Scientist: Which surface does this antibody Fv cover on its target, a bacterial lipoyl-binding domain-containing protein? Here are the sequences.

Target: MVPGNVWKVLVKPGDKVKAGDTLFILEVMKTEVPHAAEADGTVKAVHITEGQEGVDAGALAVEIE

Starting Fv: VH: EVQLVQSGAEVKKPGSSVKVSCKASGYTDKRYVISWVRQAPGQGLEWMGEITMNTGRTYYAQKFQGRVTITADESTSTAYMELSSLRSEDTAVYYCARLDLEGGAFLDYWGQGTLVTVSS VL: NFMLTQPHSVSESPGKTVTISCTRSSGSIEFNSVQWYQQRPGSAPTTVIYRNDERASGVPDRFSGSIDSSSNSASLTISGLKTEDEADYYCQSKKIRSQFMVFGGGTKLTVL

Structure prediction before any mutation:
């Protein structure tokens, strides 16, 4: 299994998000996999860039505070 | 209840530009992607490019690179597609469509289309 | 870059089954999902199949999708054909590891 490639990044620092809001989407093998906020908060930082390859599903992609 | 409403039909001269608008209405999150797809009379669908409304990130099909500019006005939930240096072969219906971000990589809501006619 | 090739037209009688093919010219059909859209004359397209084989909301069970790695193709199958199925059908996928969408050339389905 290949780690995901970053397909879409939907948030930027300062954005307010709610639990369940999609933050970014990885392309993992044969499918597009949305990654959602686990809790309400404000985006502190975004550590991924669209087109970036090899992002581990467990990697810290978006920091919420 | 999400609707994409596009600006009206236009008749243009060769060499000019056209700017088509696409307004999202209903209950919408500003974190969505709008694609632009055109269809010449009697022809198939052709992807032109897209914009992520919240971030302003754009991508353009190679065929249109340098002639197309896609922009967004977050405050009005409106995307714009501008095509310059128009030629007769640019006569087409221009659609905007929303990329579904939860169920897969497909265009789930389409605007009604905007006919652009380029004639001398 | 790649192309998605569809037959220009297919026809079949009401009640029968038709299959519309979509062949990818390069890169594996397996690595990006295939979507299918229906377009009736004068209307915008609507989604019928996404993620290779999932029906969009409101799409009848008689529509189904599949992929075949050996022929590097996707298929839309419509069983129990009805006259209202007469439309143009487009497949769509994206370039591997990119943002770029590609549509097939489209297939006119005639129900005679």
């Amino acid at each position: 299994m290949v780690p995901g490639n970053v397909w879409k990044v939907l948030v930027k620092p300062g954005d307010k998000v709610k639990a369940g809001d999609t933050l970014f989407i990885l392309e993992v093998m044969k499918t597009e996999v949305p990654h959602a906020a686990e809790a309400d908060g404000t985006v502190k930082a975004v550590h991924i860039t669209e087109g970036q390859e090899g992002v581990d599903a467990g990697a810290l992609a978006v920091e919420i505070e | 209840e999400v609707q994409l409403v596009q600006s009206g039909a236009e008749v243009k001269k060769p060499g000019s530009s056209v700017k088509v608008s696409c307004k999202a209405s209903g209950y919408t999150d500003k974190r969505y992607v709008i694609s632009w797809v055109r269809q010449a009379p009697g022809q198939g669908l052709e992807w032109m490019g897209e914009i992520t409304m919240n971030t302003g990130r754009t991508y353009y099909a190679q065929k249109f690179q340098g002639r197309v500019t896609i922009t967004a006005d977050e405050s009005t939930s409106t995307a714009y597609m501008e095509l310059s240096s128009l030629r007769s072969e640019d006569t087409a219906v221009y659609y905007c469509a929303r990329l579904d971000l939860e169920g897969g990589a497909f265009l789930d809501y389409w605007g009604q289309g905007t006919l652009v006619t380029v004639s001398s | 870059n790649f192309m998605l090739t569809q037959p220009h037209s297919v026809s079949e009688s009401p009640g029968k089954t038709v299959t519309i093919s979509c062949t990818r010219s390069s890169g594996s059909i397996e690595f990006n999902s295939v979507q299918w859209y229906q377009q009736r004359p004068g209307s915008a397209p609507t989604t019928v199949i996404y993620r290779n084989d999932e029906r969009a909301s409101g799409v009848p069970d008689r529509f189904s999708g599949s992929i075949d790695s050996s022929s590097n193709s996707a298929s839309l199958t419509i069983s129990g054909l009805k006259t209202e199925d007469e439309a143009d059908y487009y497949c769509q996928s994206k370039k591997i590891r990119s943002q770029f969408m590609v549509f097939g050339g489209g297939t006119k389905l005639t129900v005679l």

Colleague: It covers strands and loops where Trp7 and Leu10 lie among charged residues, including Lys8, Lys12, Glu27, Lys30, Glu32 and Glu50. Binder residues carry a VH or VL prefix, target residues none, and numbering is sequential along each chain. The structures and effects on binding are all computed, not measured, and reflect how a structure prediction model judges the interface.

Scientist: What does VL Asn32Gln + VL Ile96Leu do?

Colleague: It comes out level in the prediction, so the starting design remains the parent, the best so far. In CDR-L1, the longer amide keeps the hydrogen bond to Glu27. In CDR-L3, either hydrophobic side chain only grazes Glu27.

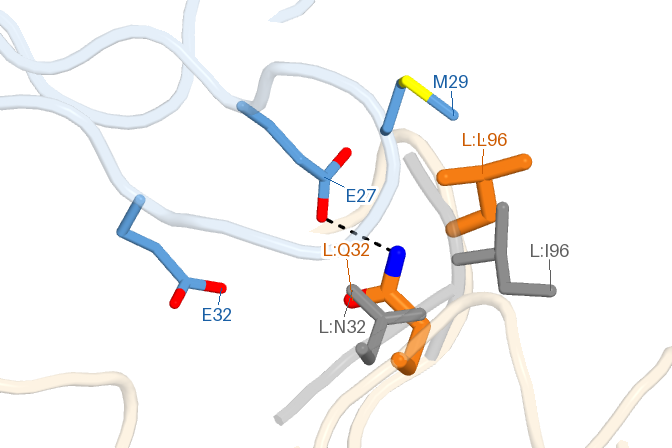
VL Asn32Gln + VL Ile96Leu near Glu27, Met29 and Glu32, with old side chains gray, new ones orange and target residues blue. Throughout, dashed lines are the polar contacts of just the one model drawn; only those that persist from model to model count as bonds in the text.

Scientist: And VH Glu102Asp + VH Gly103Thr, in CDR-H3?

Colleague: The modelled interface improves, and this mutant becomes the parent. Both new side chains merely brush the target around Pro34, but VH Gly104 gains a backbone hydrogen bond to Trp7. Threonine may restrain the loop better than glycine, though neither replacement is isolated.

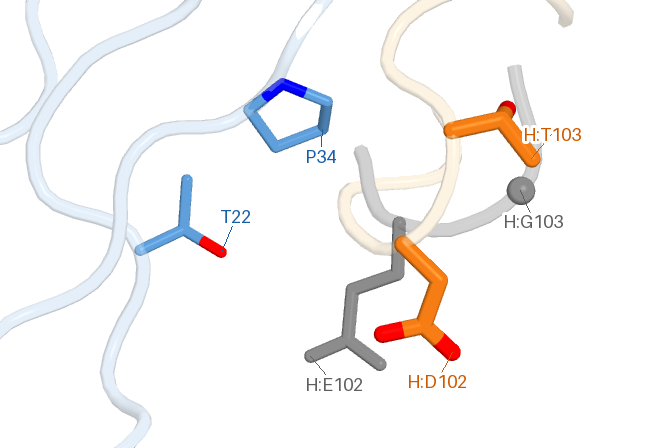
VH Glu102Asp + VH Gly103Thr beside Thr22 and Pro34.

Scientist: How about VH Asn54Arg + VH Tyr59Phe, in CDR-H2?

Colleague: That is computed to be unfavorable. VH Asn54 hydrogen-bonds to Lys12, Asp15 and the Leu10 backbone. Arginine forms a salt bridge with Asp15 but brings positive charge near Lys12. Phenylalanine still rests against Glu50 but lacks the hydroxyl that bonded to it. Either change could cost.

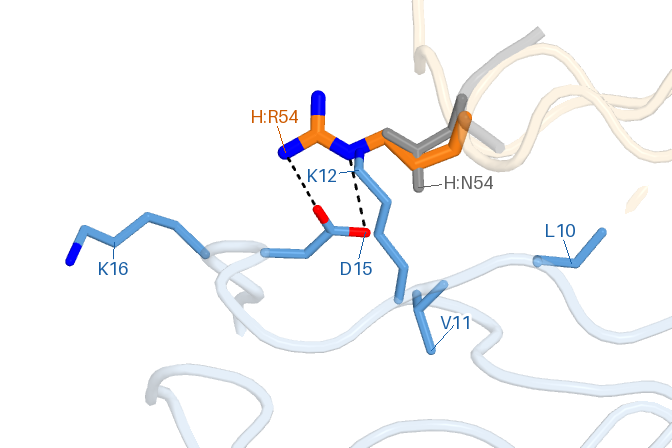
VH Asn54Arg with Leu10, Lys12 and Asp15.

Scientist: What about VH Asn54Asp + VL Arg51Tyr?

Colleague: It comes out far behind the parent in the prediction. Aspartate mirrors arginine's problem, pairing with Lys12 while approaching the like-charged Asp15. In CDR-L2, tyrosine keeps the hydrogen bond to the Glu32 backbone but forfeits the salt bridge to its side chain.

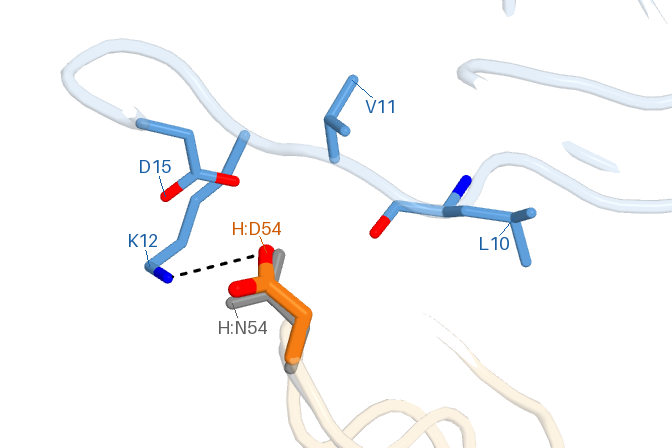
VH Asn54Asp with Leu10, Lys12 and Asp15.

Scientist: And VL Asn32Leu + VL Ser33Phe + VL Gln99Ile?

Colleague: This mutant is less likely to bind, by the model. The CDR-L1 replacements trade hydrogen bonds to Glu27 and Glu32 for contacts with Lys30. In CDR-L3, isoleucine loses glutamine's bonds to Lys8 and the Trp7 backbone. Hydrophobic groups seem poor substitutes at these polar contacts.

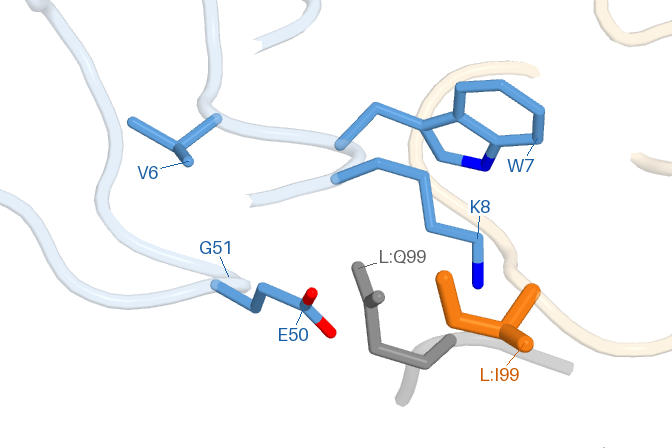
VL Gln99Ile near Trp7, Lys8 and Glu50.

Scientist: What happens with VL Asn52Asp + VL Arg97Lys?

Colleague: The modelled interface improves greatly, and both replacements carry forward. VL Asn52, in CDR-L2, has no lasting contact, whereas aspartate forms a salt bridge with Lys30, which VL Glu30 relinquishes. Lysine in CDR-L3 gives up arginine's bridge to Glu53. The new charge pair is a plausible cause, but the replacements arrive together.

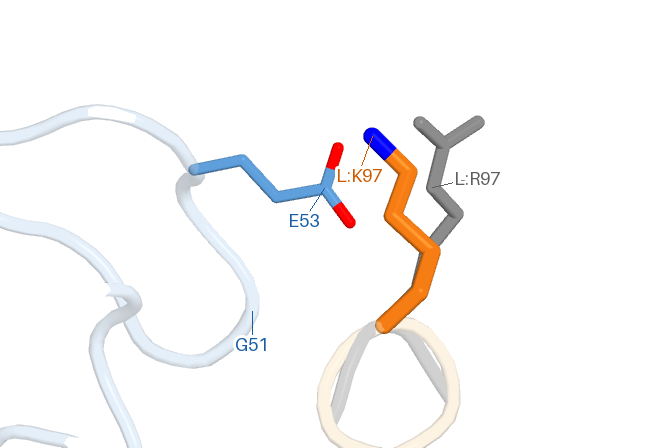
VL Arg97Lys beside Gly51 and Glu53.

Scientist: And VH Asn54Gly + VL Lys97Arg?

Colleague: It falls behind the new parent in the prediction. Arginine restores the Glu53 salt bridge, while glycine keeps only a backbone hydrogen bond to Lys12. Losing asparagine's side-chain bonds may outweigh the bridge, and VH Gly104 also loses its bond to Trp7.

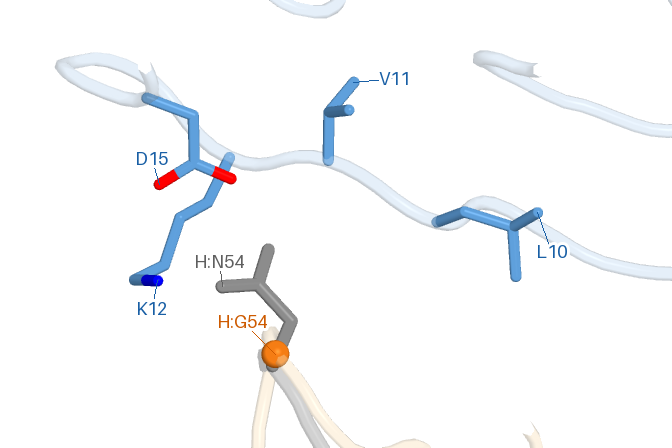
VH Asn54Gly with Leu10, Lys12 and Asp15.

Scientist: How does VH Arg31Leu + VH Leu99Asp + VH Asp102Glu fare?

Colleague: It is computed to be strongly unfavorable. In CDR-H1, VH Arg31 lies against Leu10, bonds to the Lys16 backbone and pairs with Asp21, whereas leucine only skims the surface. VH Asp99 touches Trp7 instead of Lys8, possibly burying an unpartnered charge. VH Glu102 makes no stable contact.

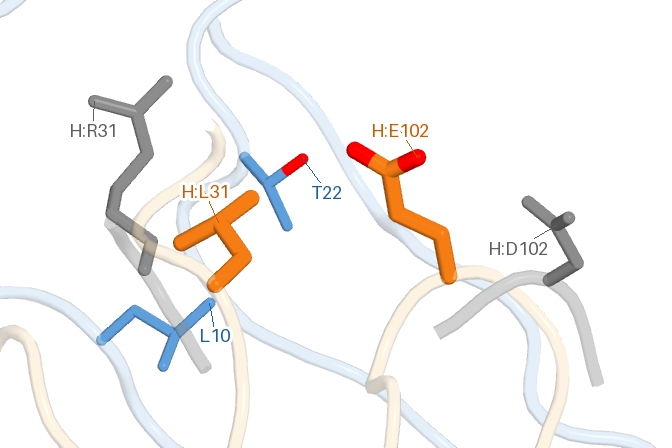
VH Arg31Leu + VH Asp102Glu near Leu10 and Thr22, with the parent overlaid on the new pose.

Scientist: What about VH Thr103Asn + VL Ile96Leu?

Colleague: The modelled interface deteriorates. In this parent, VL Ile96 nestles against Asn5, Trp7 and Glu27, and leucine holds none of those contacts. Asparagine also loses threonine's light touch on Glu32 and Pro34. Leucine may matter more here than in the starting design because isoleucine now has packing to lose.

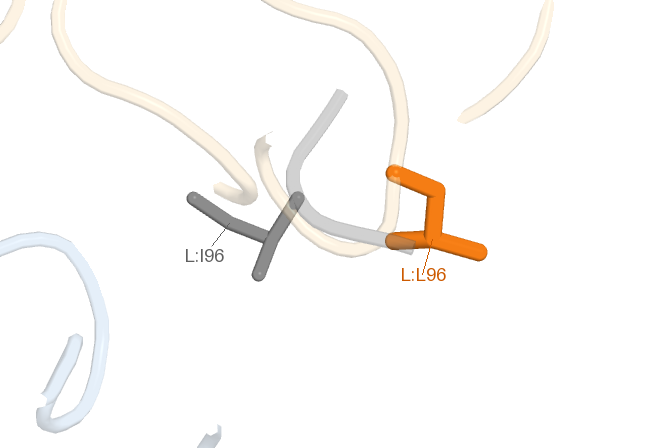
VL Ile96Leu, with the parent overlaid on the new pose.

Scientist: And VL Ser33Tyr + VL Gln99Ser?

Colleague: That is much less likely to bind, by the model. Tyrosine leans on Lys30 instead of bonding to Glu32. VL Ser99 keeps a hydrogen bond to Lys8 but appears too short to reach the Trp7 backbone or lie against Trp7 and Glu50, so polarity alone seems insufficient.

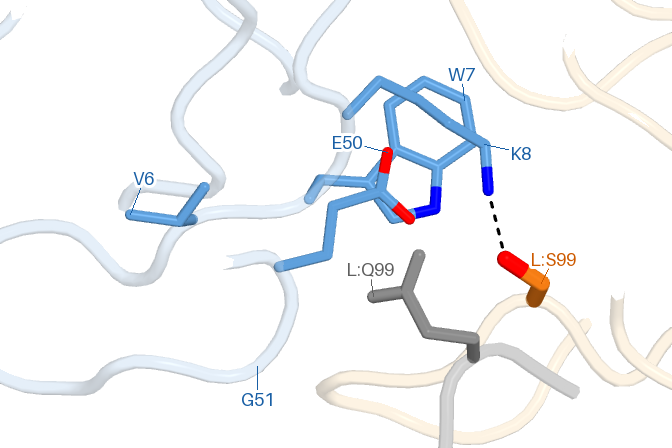
VL Gln99Ser near Trp7, Lys8 and Glu50.

Scientist: What does VH Asp102Ile + VL Ile29Leu do?

Colleague: It comes out behind in the prediction. VH Ile102 grazes Pro34 just as aspartate does, and VL Leu29, in CDR-L1, gains a backbone hydrogen bond to Lys30. The contacts do not explain the decline.

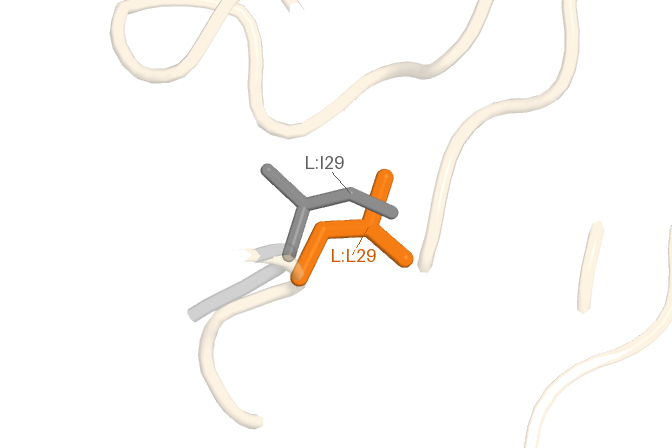
The VL Ile29Leu replacement in close-up.

Scientist: And VH Ala105Asn + VL Asn32Glu?

Colleague: The modelled interface deteriorates sharply. In CDR-H3, asparagine keeps alanine's contact with Glu32 and adds a hydrogen bond. VL Glu32, however, loses the bond to Glu27. A carboxylate cannot donate hydrogen bonds as an amide does, and this acidic patch may repel it.

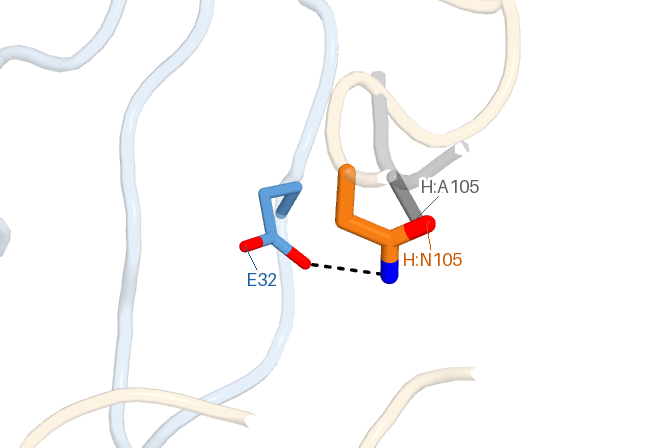
VH Ala105Asn beside the target's Glu32.

Scientist: How about VH Thr55Leu + VL Glu30Trp + VL Ile96Trp?

Colleague: It is computed to be very unfavorable. In CDR-H2, leucine gains packing along Leu10, Val11 and Lys12, but neighboring VH Asn54 loses a bond to Lys12. VL Trp30 gains a backbone bond to Lys30. VL Trp96 makes only glancing contacts where isoleucine fits closely, suggesting that bulk cannot replace shape.

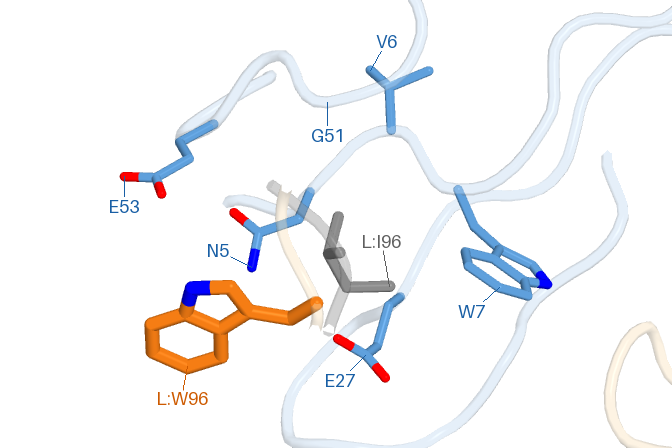
VL Ile96Trp near Asn5, Trp7, Glu27 and Glu53.

Scientist: What about VH Asn54Gly + VH Asp102Glu + VH Gly104Tyr?

Colleague: It comes out ahead in the prediction and becomes the parent. VH Tyr104 keeps the backbone bond to Trp7 and lays its ring against Leu10, Thr22, Ile25 and Pro34. VH Gly54 again sheds asparagine's side-chain bonds, and VH Glu102 only brushes Pro34. Covering that largely hydrophobic patch is the likeliest gain, though no mutant isolates the tyrosine.

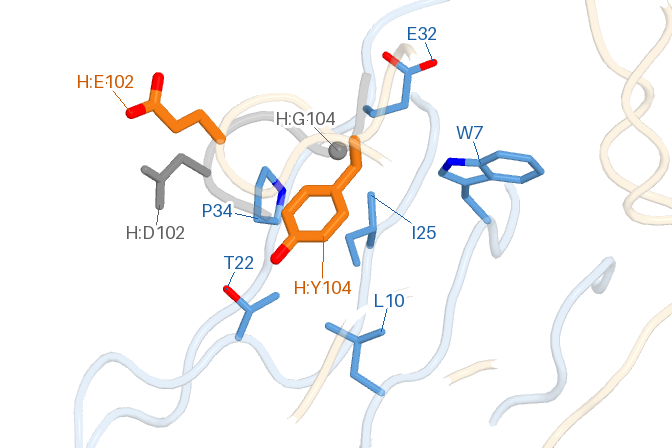
VH Asp102Glu + VH Gly104Tyr with Trp7, Leu10, Thr22, Ile25 and Pro34.

Scientist: And VH Arg57Tyr + VH Thr103Asn + VL Ile29Asp?

Colleague: By the model, it is far less likely to bind. In CDR-H2, tyrosine touches Glu50 but cannot replace arginine's salt bridge. VH Asn103 and VL Asp29 lose their predecessors' contacts with Glu32 and Lys30, respectively. VH Tyr104 also loses its Trp7 bond and Leu10 packing, perhaps because the loop shifts.

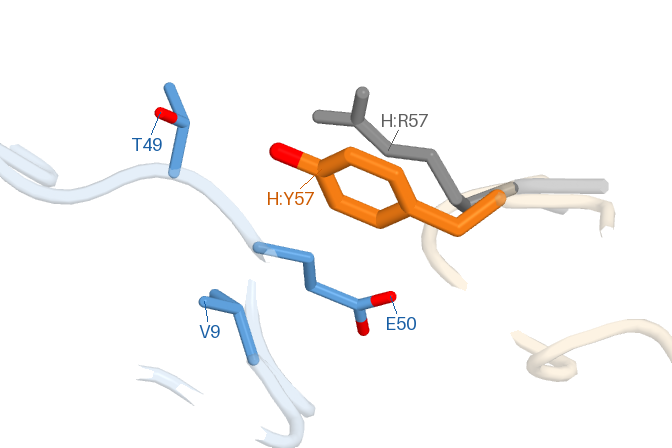
VH Arg57Tyr near Val9, Thr49 and Glu50.

Scientist: What happens with VH Thr52Asp + VL Ile96Leu?

Colleague: The modelled interface deteriorates markedly. In CDR-H2, VH Thr52 sits against Leu10, whereas aspartate loses that contact and puts negative charge near the target's Glu50. Leucine again gives up the packing on Asn5, Trp7 and Glu27. Repulsion and lost fit may both contribute.

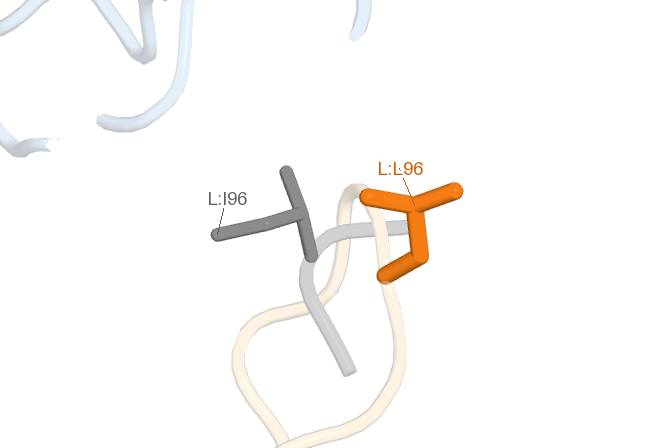
VL Ile96Leu, with the parent superimposed on this mutant's pose.

Scientist: Which design ranks best overall?

Colleague: The one carrying VH Asn54Gly + VH Gly103Thr + VH Gly104Tyr + VL Asn52Asp + VL Arg97Lys, with VH Glu102 back as it began. It comes out far ahead of the start in the prediction, with a confidently modelled interface.

Its sequence is: VH: EVQLVQSGAEVKKPGSSVKVSCKASGYTDKRYVISWVRQAPGQGLEWMGEITMGTGRTYYAQKFQGRVTITADESTSTAYMELSSLRSEDTAVYYCARLDLETYAFLDYWGQGTLVTVSS VL: NFMLTQPHSVSESPGKTVTISCTRSSGSIEFNSVQWYQQRPGSAPTTVIYRDDERASGVPDRFSGSIDSSSNSASLTISGLKTEDEADYYCQSKKIKSQFMVFGGGTKLTVL

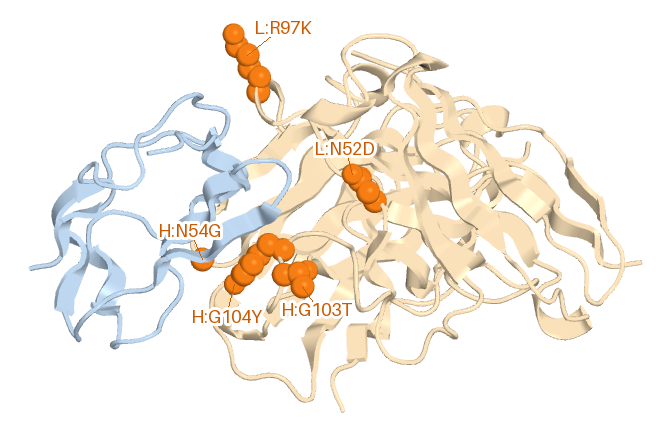
The whole final complex, target pale blue and binder pale orange, with side chains that differ from the start as orange spheres.

Scientist: So what does this target want from a binder?

Colleague: The predictions favor close packing around Trp7 and Leu10: an aromatic ring at VH Tyr104, beta-branched side chains at VL Ile96 and VH Thr52, and a hydrophobic one at VH Leu99. Around these, they favor complementary charges: VH Arg31 with Asp21, VH Glu50 with Lys8, VH Arg57 with Glu50, VL Arg51 and VL Lys94 with Glu32, and VL Asp52 with Lys30. Neutral amides supply hydrogen bonds, VL Asn32 to Glu27 and VL Gln99 to Trp7 and Lys8.

Because the replacements come in groups, each preference is an inference. The predictions argue against charge at VH position 54, which faces both Lys12 and Asp15, against acids at VH position 52 or VL position 32, and against large rings at VL positions 33 and 96. Hydrophobic bulk looks useful over the patch around Leu10, Ile25 and Pro34, and costly where it displaces a hydrogen bond or salt bridge.